# Substitutions in a nanobody against the ADP-ribose pyrophosphatase YjhB

The target is YjhB, a bacterial ADP-ribose pyrophosphatase of the NUDIX family.

Target sequence: MKKELHCAGLIVVKDRQLLLAFSNNKQAWYLPGGKVDAGETAVNGLQREVAEELNIHIPLEELQWYHHISAPAFGENGLQMQQDCFIHALTQTPVPSSEIGAVKYFSLADYQKEPQQVPGVLIAFEKLREDGLVD

Starting nanobody, numbered sequentially along the chain: QVQLQESGGGLVQAGGSLRLSCAASGFTVSDYAMGWYRQAPGKEREFVAWIFRAGATLYADSVKGRFTISRDNAKNTVYLQMNSLKPEDTAVYYCARLPGRDDGGERYWGQGTQVTVSS

Predicted structure:
């Protein structure tokens, strides 16, 4: 049985494009967020990670559960990521911090040109396309 | 059982306004994220607006500033106020109850109400 990793992820869409954050450590674009710590709820973990990565504080009541993503954890052999995704109408400008080297809004077409494509991000694009939020 | 009943659609000239209503039964609207979608002929159903449990709202870029989603918890009803209507807004509008974490991903739809915007 694959070892499981519980994560939380942030969904922000602007002009039909998805906000992603570049991990300097993994050299790939991910949904903002990260691991949910022991004793932490997914929404609390997301708030903490977004503050660390993007220098923004999102009140918990503004984070709306959107979708659950199960995917192989990128760059971590033998791990299955279980990610609770929360959608938010972000009004603050994200500023990359910590291990995050950049932030960018992507279309799926532009994301598919990246050298590394994270499976969980591709699943997020599929769900958002089904919901009419991206192309 | 969950039921959603849309009303308020019709024919309107460009620049006009309509207010759609979605009466819900079988659940409490304030316990869920609720939304409006629309489908024009030959096109996929597309997102219009959501209202989250806590009251925050999200709009498609094409309707932002013109449409307002709201709810009346006492009447168990969700509304879509549509102002400055354009011919491109012509579609069948559907009310939806959005899935929560614990309900297996099920989205519930109303029957739809036709909105036609003439030039």
């Amino acid at each position: 049985m694959k070892k499981e990793l519980h994560c939380a992820g942030l969904i922000v869409v602007k002009d039909r494009q998805l906000l992603l954050a570049f991990s300097n450590n993994k050299q790939a674009w991910y949904l903002p967020g990260g691991k949910v710590d022991a004793g932490e709820t997914a929404v609390n973990g997301l708030q903490r990670e977004v503050a660390e990565e993007l220098n923004i504080h999102i009140p918990l009541e503004e984070l709306q559960w959107y979708h659950h993503i199960s995917a192989p954890a990128f760059g971590e052999n033998g791990l299955q990521m279980q990610q609770d995704c929360f959608i938010h109408a972000l009004t603050q400008t994200p500023v990359p911090s910590s291990e995050i080297g950049a932030v960018k809004y992507f279309s799926l077409a532009d994301y598919q040109k990246e050298p590394q494509q994270v499976p969980g991000v591709l699943i997020a694009f599929e769900k958002l396309r089904e919901d009419g939020l991206v192309d | 059982q969950v039921q959603l009943q849309e009303s308020g659609g019709g024919l309107v000239q460009a620049g006009g306004s309509l207010r759609l209503s979605c009466a819900a039964s079988g659940f409490t609207v304030s316990d869920y994220a609720m939304g409006w979608y629309r489908q024009a002929p030959g096109k996929e159903r597309e997102f219009v607006a959501w209202i989250f449990r806590a009251g925050a709202t999200l709009y498609a870029d094409s309707v932002k500033g013109r449409f307002t989603i709201s709810r009346d918890n006492a009447k168990n009803t969700v509304y879509l106020q549509m102002n400055s209507l354009k011919p491109e807004d012509t579609a069948v509008y559907y009310c939806a109850r959005l899935p929560g974490r614990d309900d297996g991903g099920e989205r519930y739809w109303g029957q739809g109400t036709q909105v036609t915007v003439s030039s």

All structures and binding effects here are computed predictions, not measurements.

## Step 1: A33N+R101N

The binder's Ala33, in CDR1, grazes target Gln64, while its Arg101, in CDR3, rests against target Trp65 and forms a salt bridge with Asp84. In silico, A33N+R101N should sharply lower affinity, so the starting design remains the parent sequence.

The variant cannot be placed reliably on the target. Losing arginine's reach and charge is a plausible cause, but either substitution could be responsible.

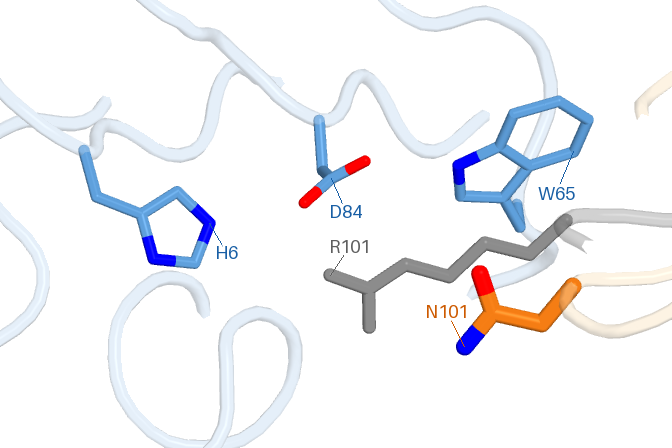
R101N near target His6, Trp65 and Asp84, with the old side chain gray, the new one orange and target residues blue. In every panel, a dashed line is a polar contact in that particular model; a bond that most other predictions lack is treated as absent in the text.

## Step 2: R53K+L98F

The binder's Arg53, in CDR2, only brushes target Gln64, and its Leu98, in CDR3, has no steady partner. The predicted verdict on this variant is that it stabilizes binding, and it becomes the parent sequence.

Lys53 makes a backbone hydrogen bond to Gln64, while Phe98 finds no lasting contact. The binder's framework Tyr37 now leans on target Asp131 and hydrogen-bonds to its backbone. The benefit may therefore come indirectly, from how the nanobody sits.

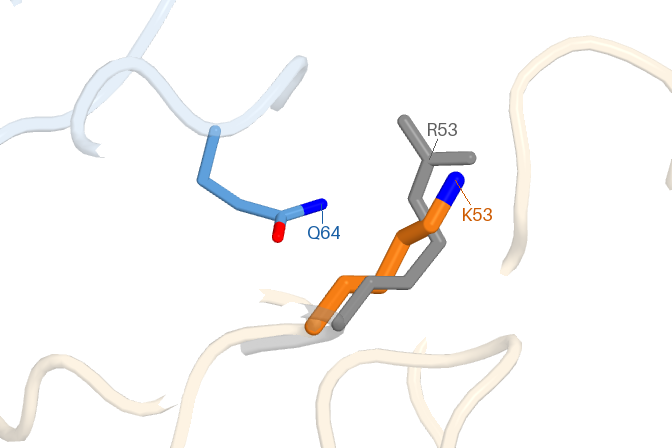
R53K beside target Gln64.

## Step 3: A54G+R101Y

The binder's Ala54, in CDR2, lies against target Glu61, and its Arg101 engages Trp65 and Asp84. Given A54G+R101Y, the model expects greatly diminished binding, and the pair is dropped.

No dependable pose emerges. Tyrosine cannot form a salt bridge, and glycine may loosen CDR2.

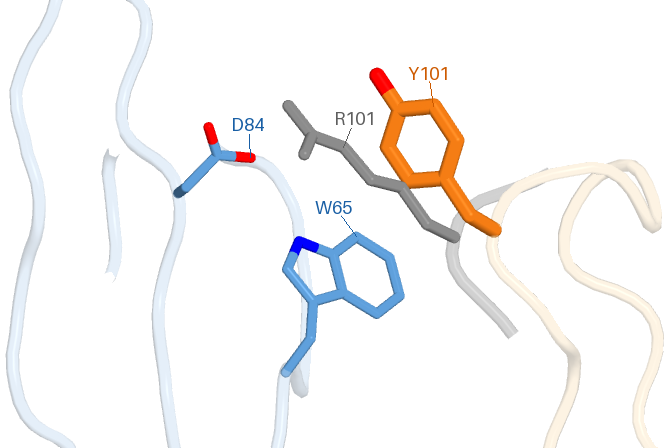
R101Y, laid onto the earlier design's pose, with target Trp65 and Asp84.

## Step 4: A33D+R101P

In this parent sequence, Ala33 sits against target Gln64, while Arg101 still meets target Trp65 and Asp84. Summed up briefly, the prediction for A33D+R101P is much worse. Neither substitution is kept.

The binding geometry is uncertain. Proline could distort CDR3, and aspartate may put a charge where there is little room.

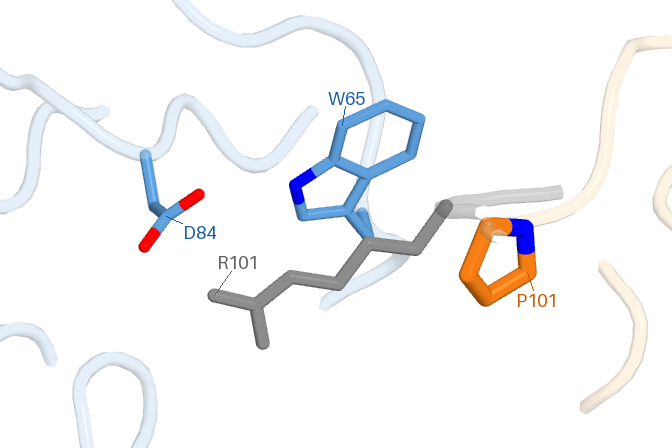
R101P, overlaid on the earlier design's pose, with target Trp65 and Asp84.

## Step 5: K53T+R101V

The binder's Lys53 has its backbone hydrogen bond to target Gln64, and its Arg101 contacts Trp65 and Asp84. The computed outcome of K53T+R101V is a large loss of binding, so the parent sequence stands.

Thr53 keeps the backbone bond and Val101 still touches Trp65, but the salt bridge disappears. That points toward position 101, without clearing threonine.

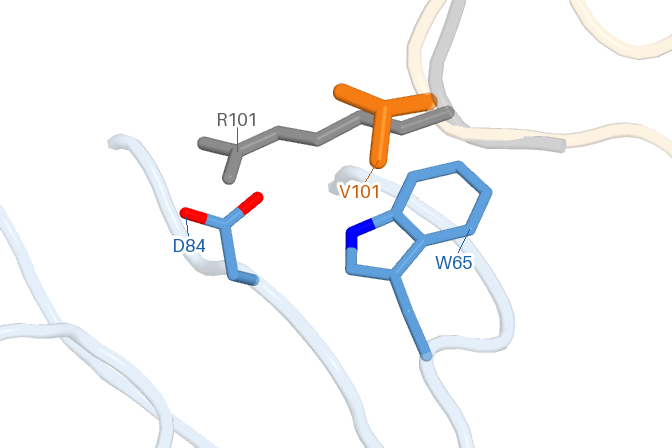
R101V with target Trp65 and Asp84.

## Step 6: R107K

The binder's Arg107, in CDR3, lies against target Asp131 and forms a salt bridge with it, close to the like charge of target Lys127. In silico, R107K should raise affinity, and it is carried forward.

Lys107 keeps both the bridge and the unfavorable neighbor. Binder Phe47 gains contact with target Gly132, and binder Phe52 trades Gln64 for His88. Binder Tyr37 and Ala54 lose their packing against Asp131 and Glu61, respectively. The shorter cation may let the interface settle more comfortably.

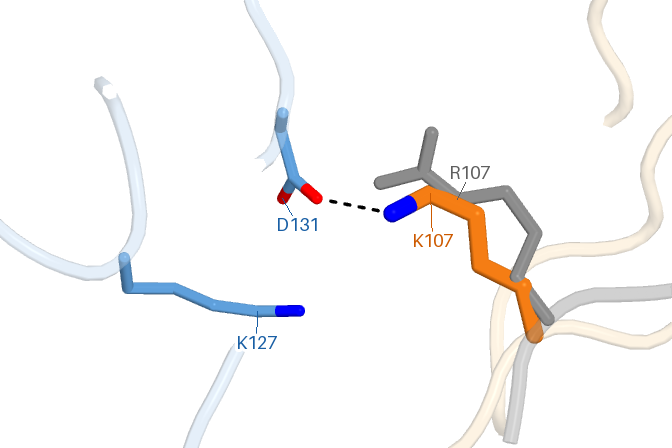
R107K with target Lys127 and Asp131.

## Step 7: K107L

The binder's Lys107 pairs with target Asp131, near target Lys127. The predicted verdict on K107L is strongly destabilizing for binding, so lysine stays.

The model finds no convincing placement. Leucine removes the repulsion but offers the carboxylate nothing, which suggests that a polar partner for Asp131 matters more.

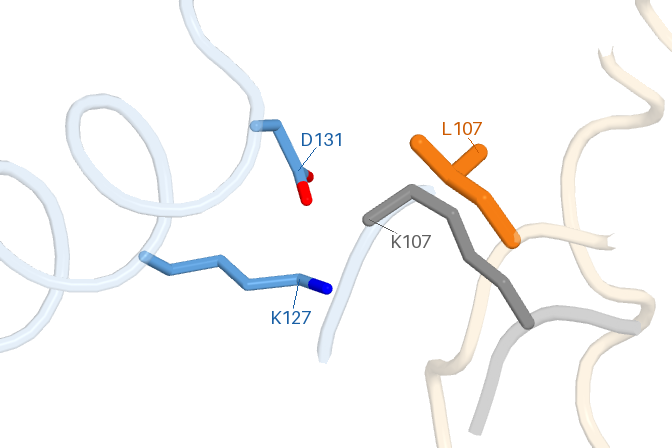
K107L with target Lys127 and Asp131.

## Step 8: P99H

The binder's Pro99, in CDR3, makes glancing contact with target Trp65. Given P99H, the model expects diminished binding, and proline is retained.

His99 lies against Trp65 and hydrogen-bonds to the backbone of target Tyr66. These added contacts do not explain the loss. Perhaps proline's rigidity holds the loop in a useful shape.

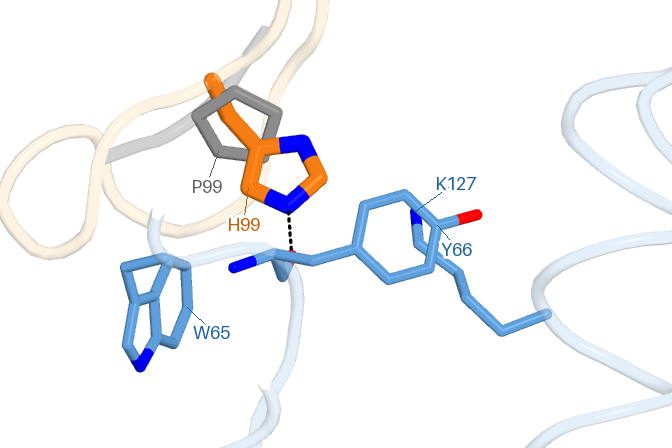
P99H with target Trp65, Tyr66 and Lys127.

## Step 9: F98I+K107Y

The binder's Phe98 now skims target Asp131, with which its Lys107 forms the salt bridge near target Lys127. In a word, the prediction for F98I+K107Y is better. Both enter the parent sequence.

Tyr107 hydrogen-bonds to Asp131, and Ile98 has no steady target contact. Binder Trp50 shifts from target Ile87 to Asp131, and binder Leu58 reaches target Leu133. Tyrosine may satisfy the carboxylate without repelling Lys127, but this step cannot divide the credit.

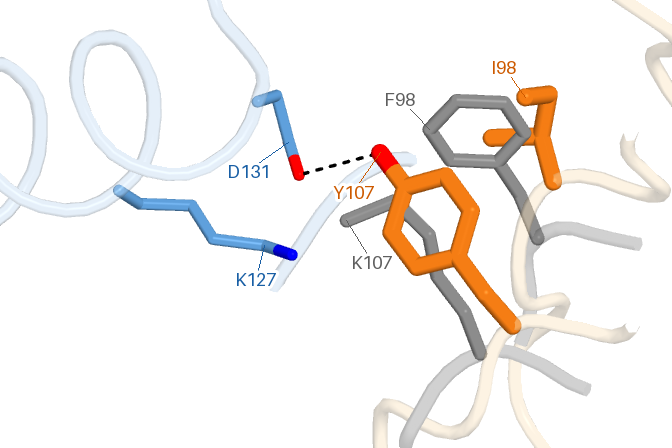
F98I+K107Y with target Lys127 and Asp131.

## Step 10: T57R+R101S

The binder's Thr57, in CDR2, grazes target Ala89. Its Arg101 still rests on target Trp65, though now without the Asp84 salt bridge. The modelled outcome of T57R+R101S is a large loss of binding, and the pair is discarded.

No trustworthy pose is found. Serine may be too small to cover Trp65, or Arg57 may crowd the interface.

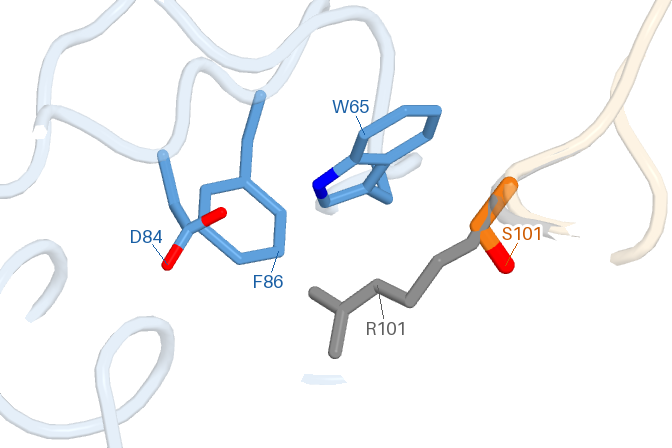
R101S with target Trp65, Asp84 and Phe86.

## Step 11: A33L+G100Y

The binder's Ala33 lightly touches target Gln64, as its CDR3 Gly100 does Trp65. In silico, A33L+G100Y should greatly lower affinity, leaving the parent sequence unchanged.

The complex cannot be modelled with confidence. Both substitutions add bulk, so crowding is plausible, as is the loss of a backbone shape that needs glycine.

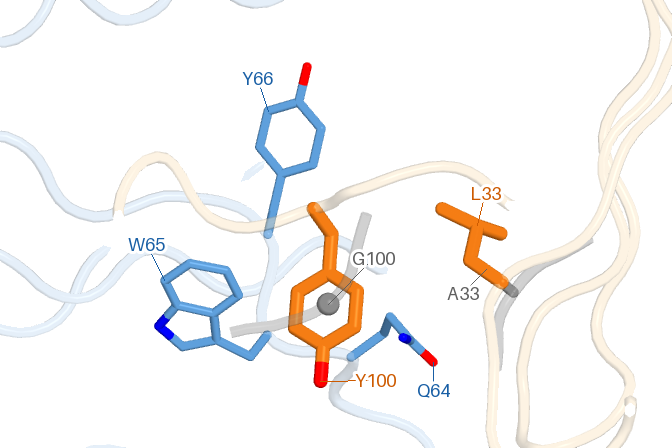
A33L+G100Y, laid onto the earlier design's pose, with target Gln64, Trp65 and Tyr66.

## Step 12: I98F

The binder's Ile98, which has no regular contact with the target, reverts to phenylalanine. The computed verdict is strongly destabilizing for binding, so isoleucine stays.

Phe98 reaches target Tyr66, but binder Trp50 moves from Asp131 back to Ile87. Binder Lys53 and Leu58 lose their packing against target Gln64 and Leu133, respectively. This substitution isolates position 98: with Tyr107 present, isoleucine is strongly favored, perhaps because the larger ring displaces its neighbors.

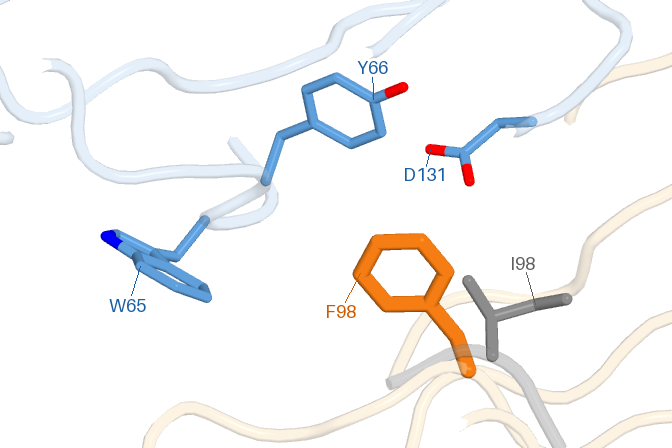
I98F with target Trp65, Tyr66 and Asp131.

## Step 13: A33S+R101Q

The binder's Ala33 brushes target Gln64, and its Arg101 lies against Trp65. Put briefly, A33S+R101Q is predicted to be far worse, and it is not kept.

Ser33 hydrogen-bonds to Gln64, and Gln101 preserves the Trp65 contact. However, binder Phe47, Trp50 and Phe52 lose target Gly132, Leu133 and Ala89, respectively. The new hydrogen bond probably cannot repay that lost packing.

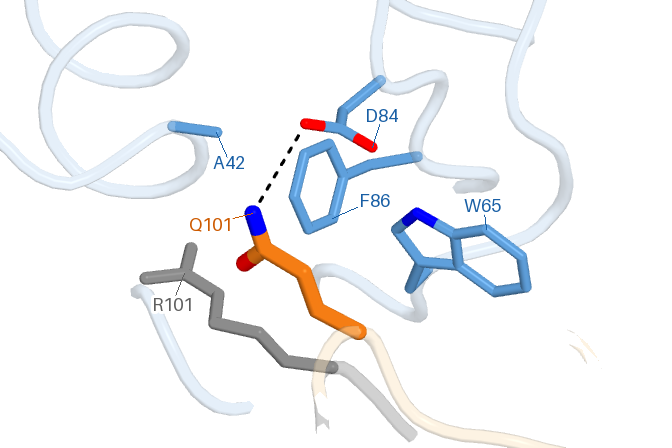
R101Q, with the old binder laid onto the new pose, near target Ala42, Trp65, Asp84 and Phe86.

## Step 14: F52Y+Y107H

The binder's Phe52, in CDR2, covers target Ile87 and Ala89, and its Tyr107 hydrogen-bonds to Asp131. The expected outcome of F52Y+Y107H is a large loss of binding, so the parent sequence holds.

Tyr52 keeps both contacts and adds target His88, but His107 scarcely reaches Asp131. Binder Trp50 swaps Asp131 for Ile87, and binder Lys53 loses its backbone bond to Gln64. Histidine may be too short, although the added hydroxyl at 52 could also contribute.

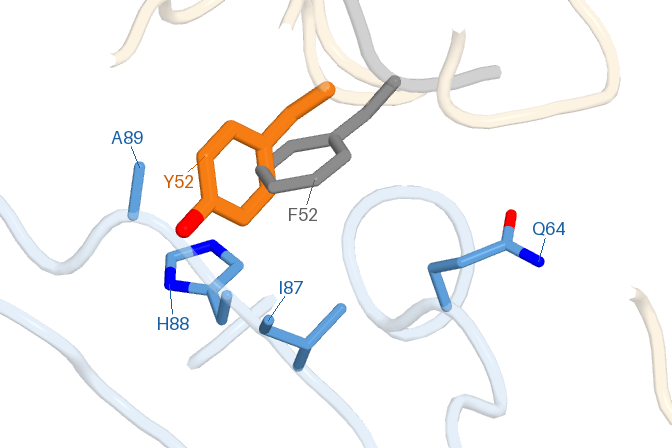
F52Y with target Gln64, Ile87, His88 and Ala89.

## Step 15: A54R+R101Y

The binder's Ala54 now sits against target Glu62, and its Arg101 against Trp65. Given A54R+R101Y, the model expects greatly diminished binding, and neither is adopted.

No reliable pose is available to explain this. Arginine might seem suited to the target's nearby glutamates, but any benefit could be masked by R101Y, which also features in the loss at step 3.

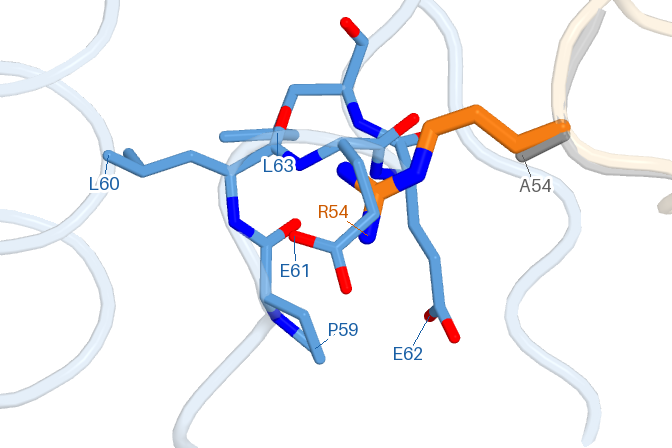
A54R, laid onto the earlier design's pose, with target Pro59, Leu60, Glu61, Glu62 and Leu63.

## The resulting design: R53K+L98I+R107Y

The best design is the parent sequence established in step 9. It is predicted to bind far better than the starting nanobody, with a confidently modelled interface.

Final sequence: QVQLQESGGGLVQAGGSLRLSCAASGFTVSDYAMGWYRQAPGKEREFVAWIFKAGATLYADSVKGRFTISRDNAKNTVYLQMNSLKPEDTAVYYCARIPGRDDGGEYYWGQGTQVTVSS

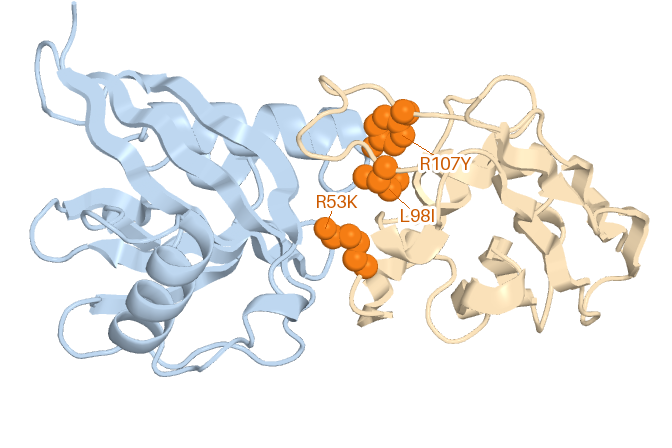
The whole final complex, with the target pale blue, the binder pale orange and side chains that differ from the start as orange spheres.

## What the predictions favor against YjhB

The predictions favor an aromatic and hydrophobic face, made of binder Phe47, Trp50, Phe52 and Leu58, over target Tyr66, Ile87, Ala89, Gly132 and Leu133. Nearby, binder Lys53 holds target Gln64 through packing and a backbone hydrogen bond.

Target Asp131 is the polar focus, touching binder Trp50 and accepting hydrogen bonds from binder Tyr37 and Tyr107. Position 107 appears to need a donor that reaches it, such as lysine or tyrosine. With tyrosine there, position 98 does much better as isoleucine than as phenylalanine, even though isoleucine has no steady target contact.

The predictions also favor keeping binder Arg101 against target Trp65. Every variant replacing it fares far worse, although each carries a second substitution. The same caveat applies to keeping the binder's small Ala33, Ala54 and Gly100, whereas Pro99 is supported by a single substitution.

The changes to avoid, on these predictions, are leucine at 107, phenylalanine at 98 alongside Tyr107, and any new contact gained at the expense of the hydrophobic face.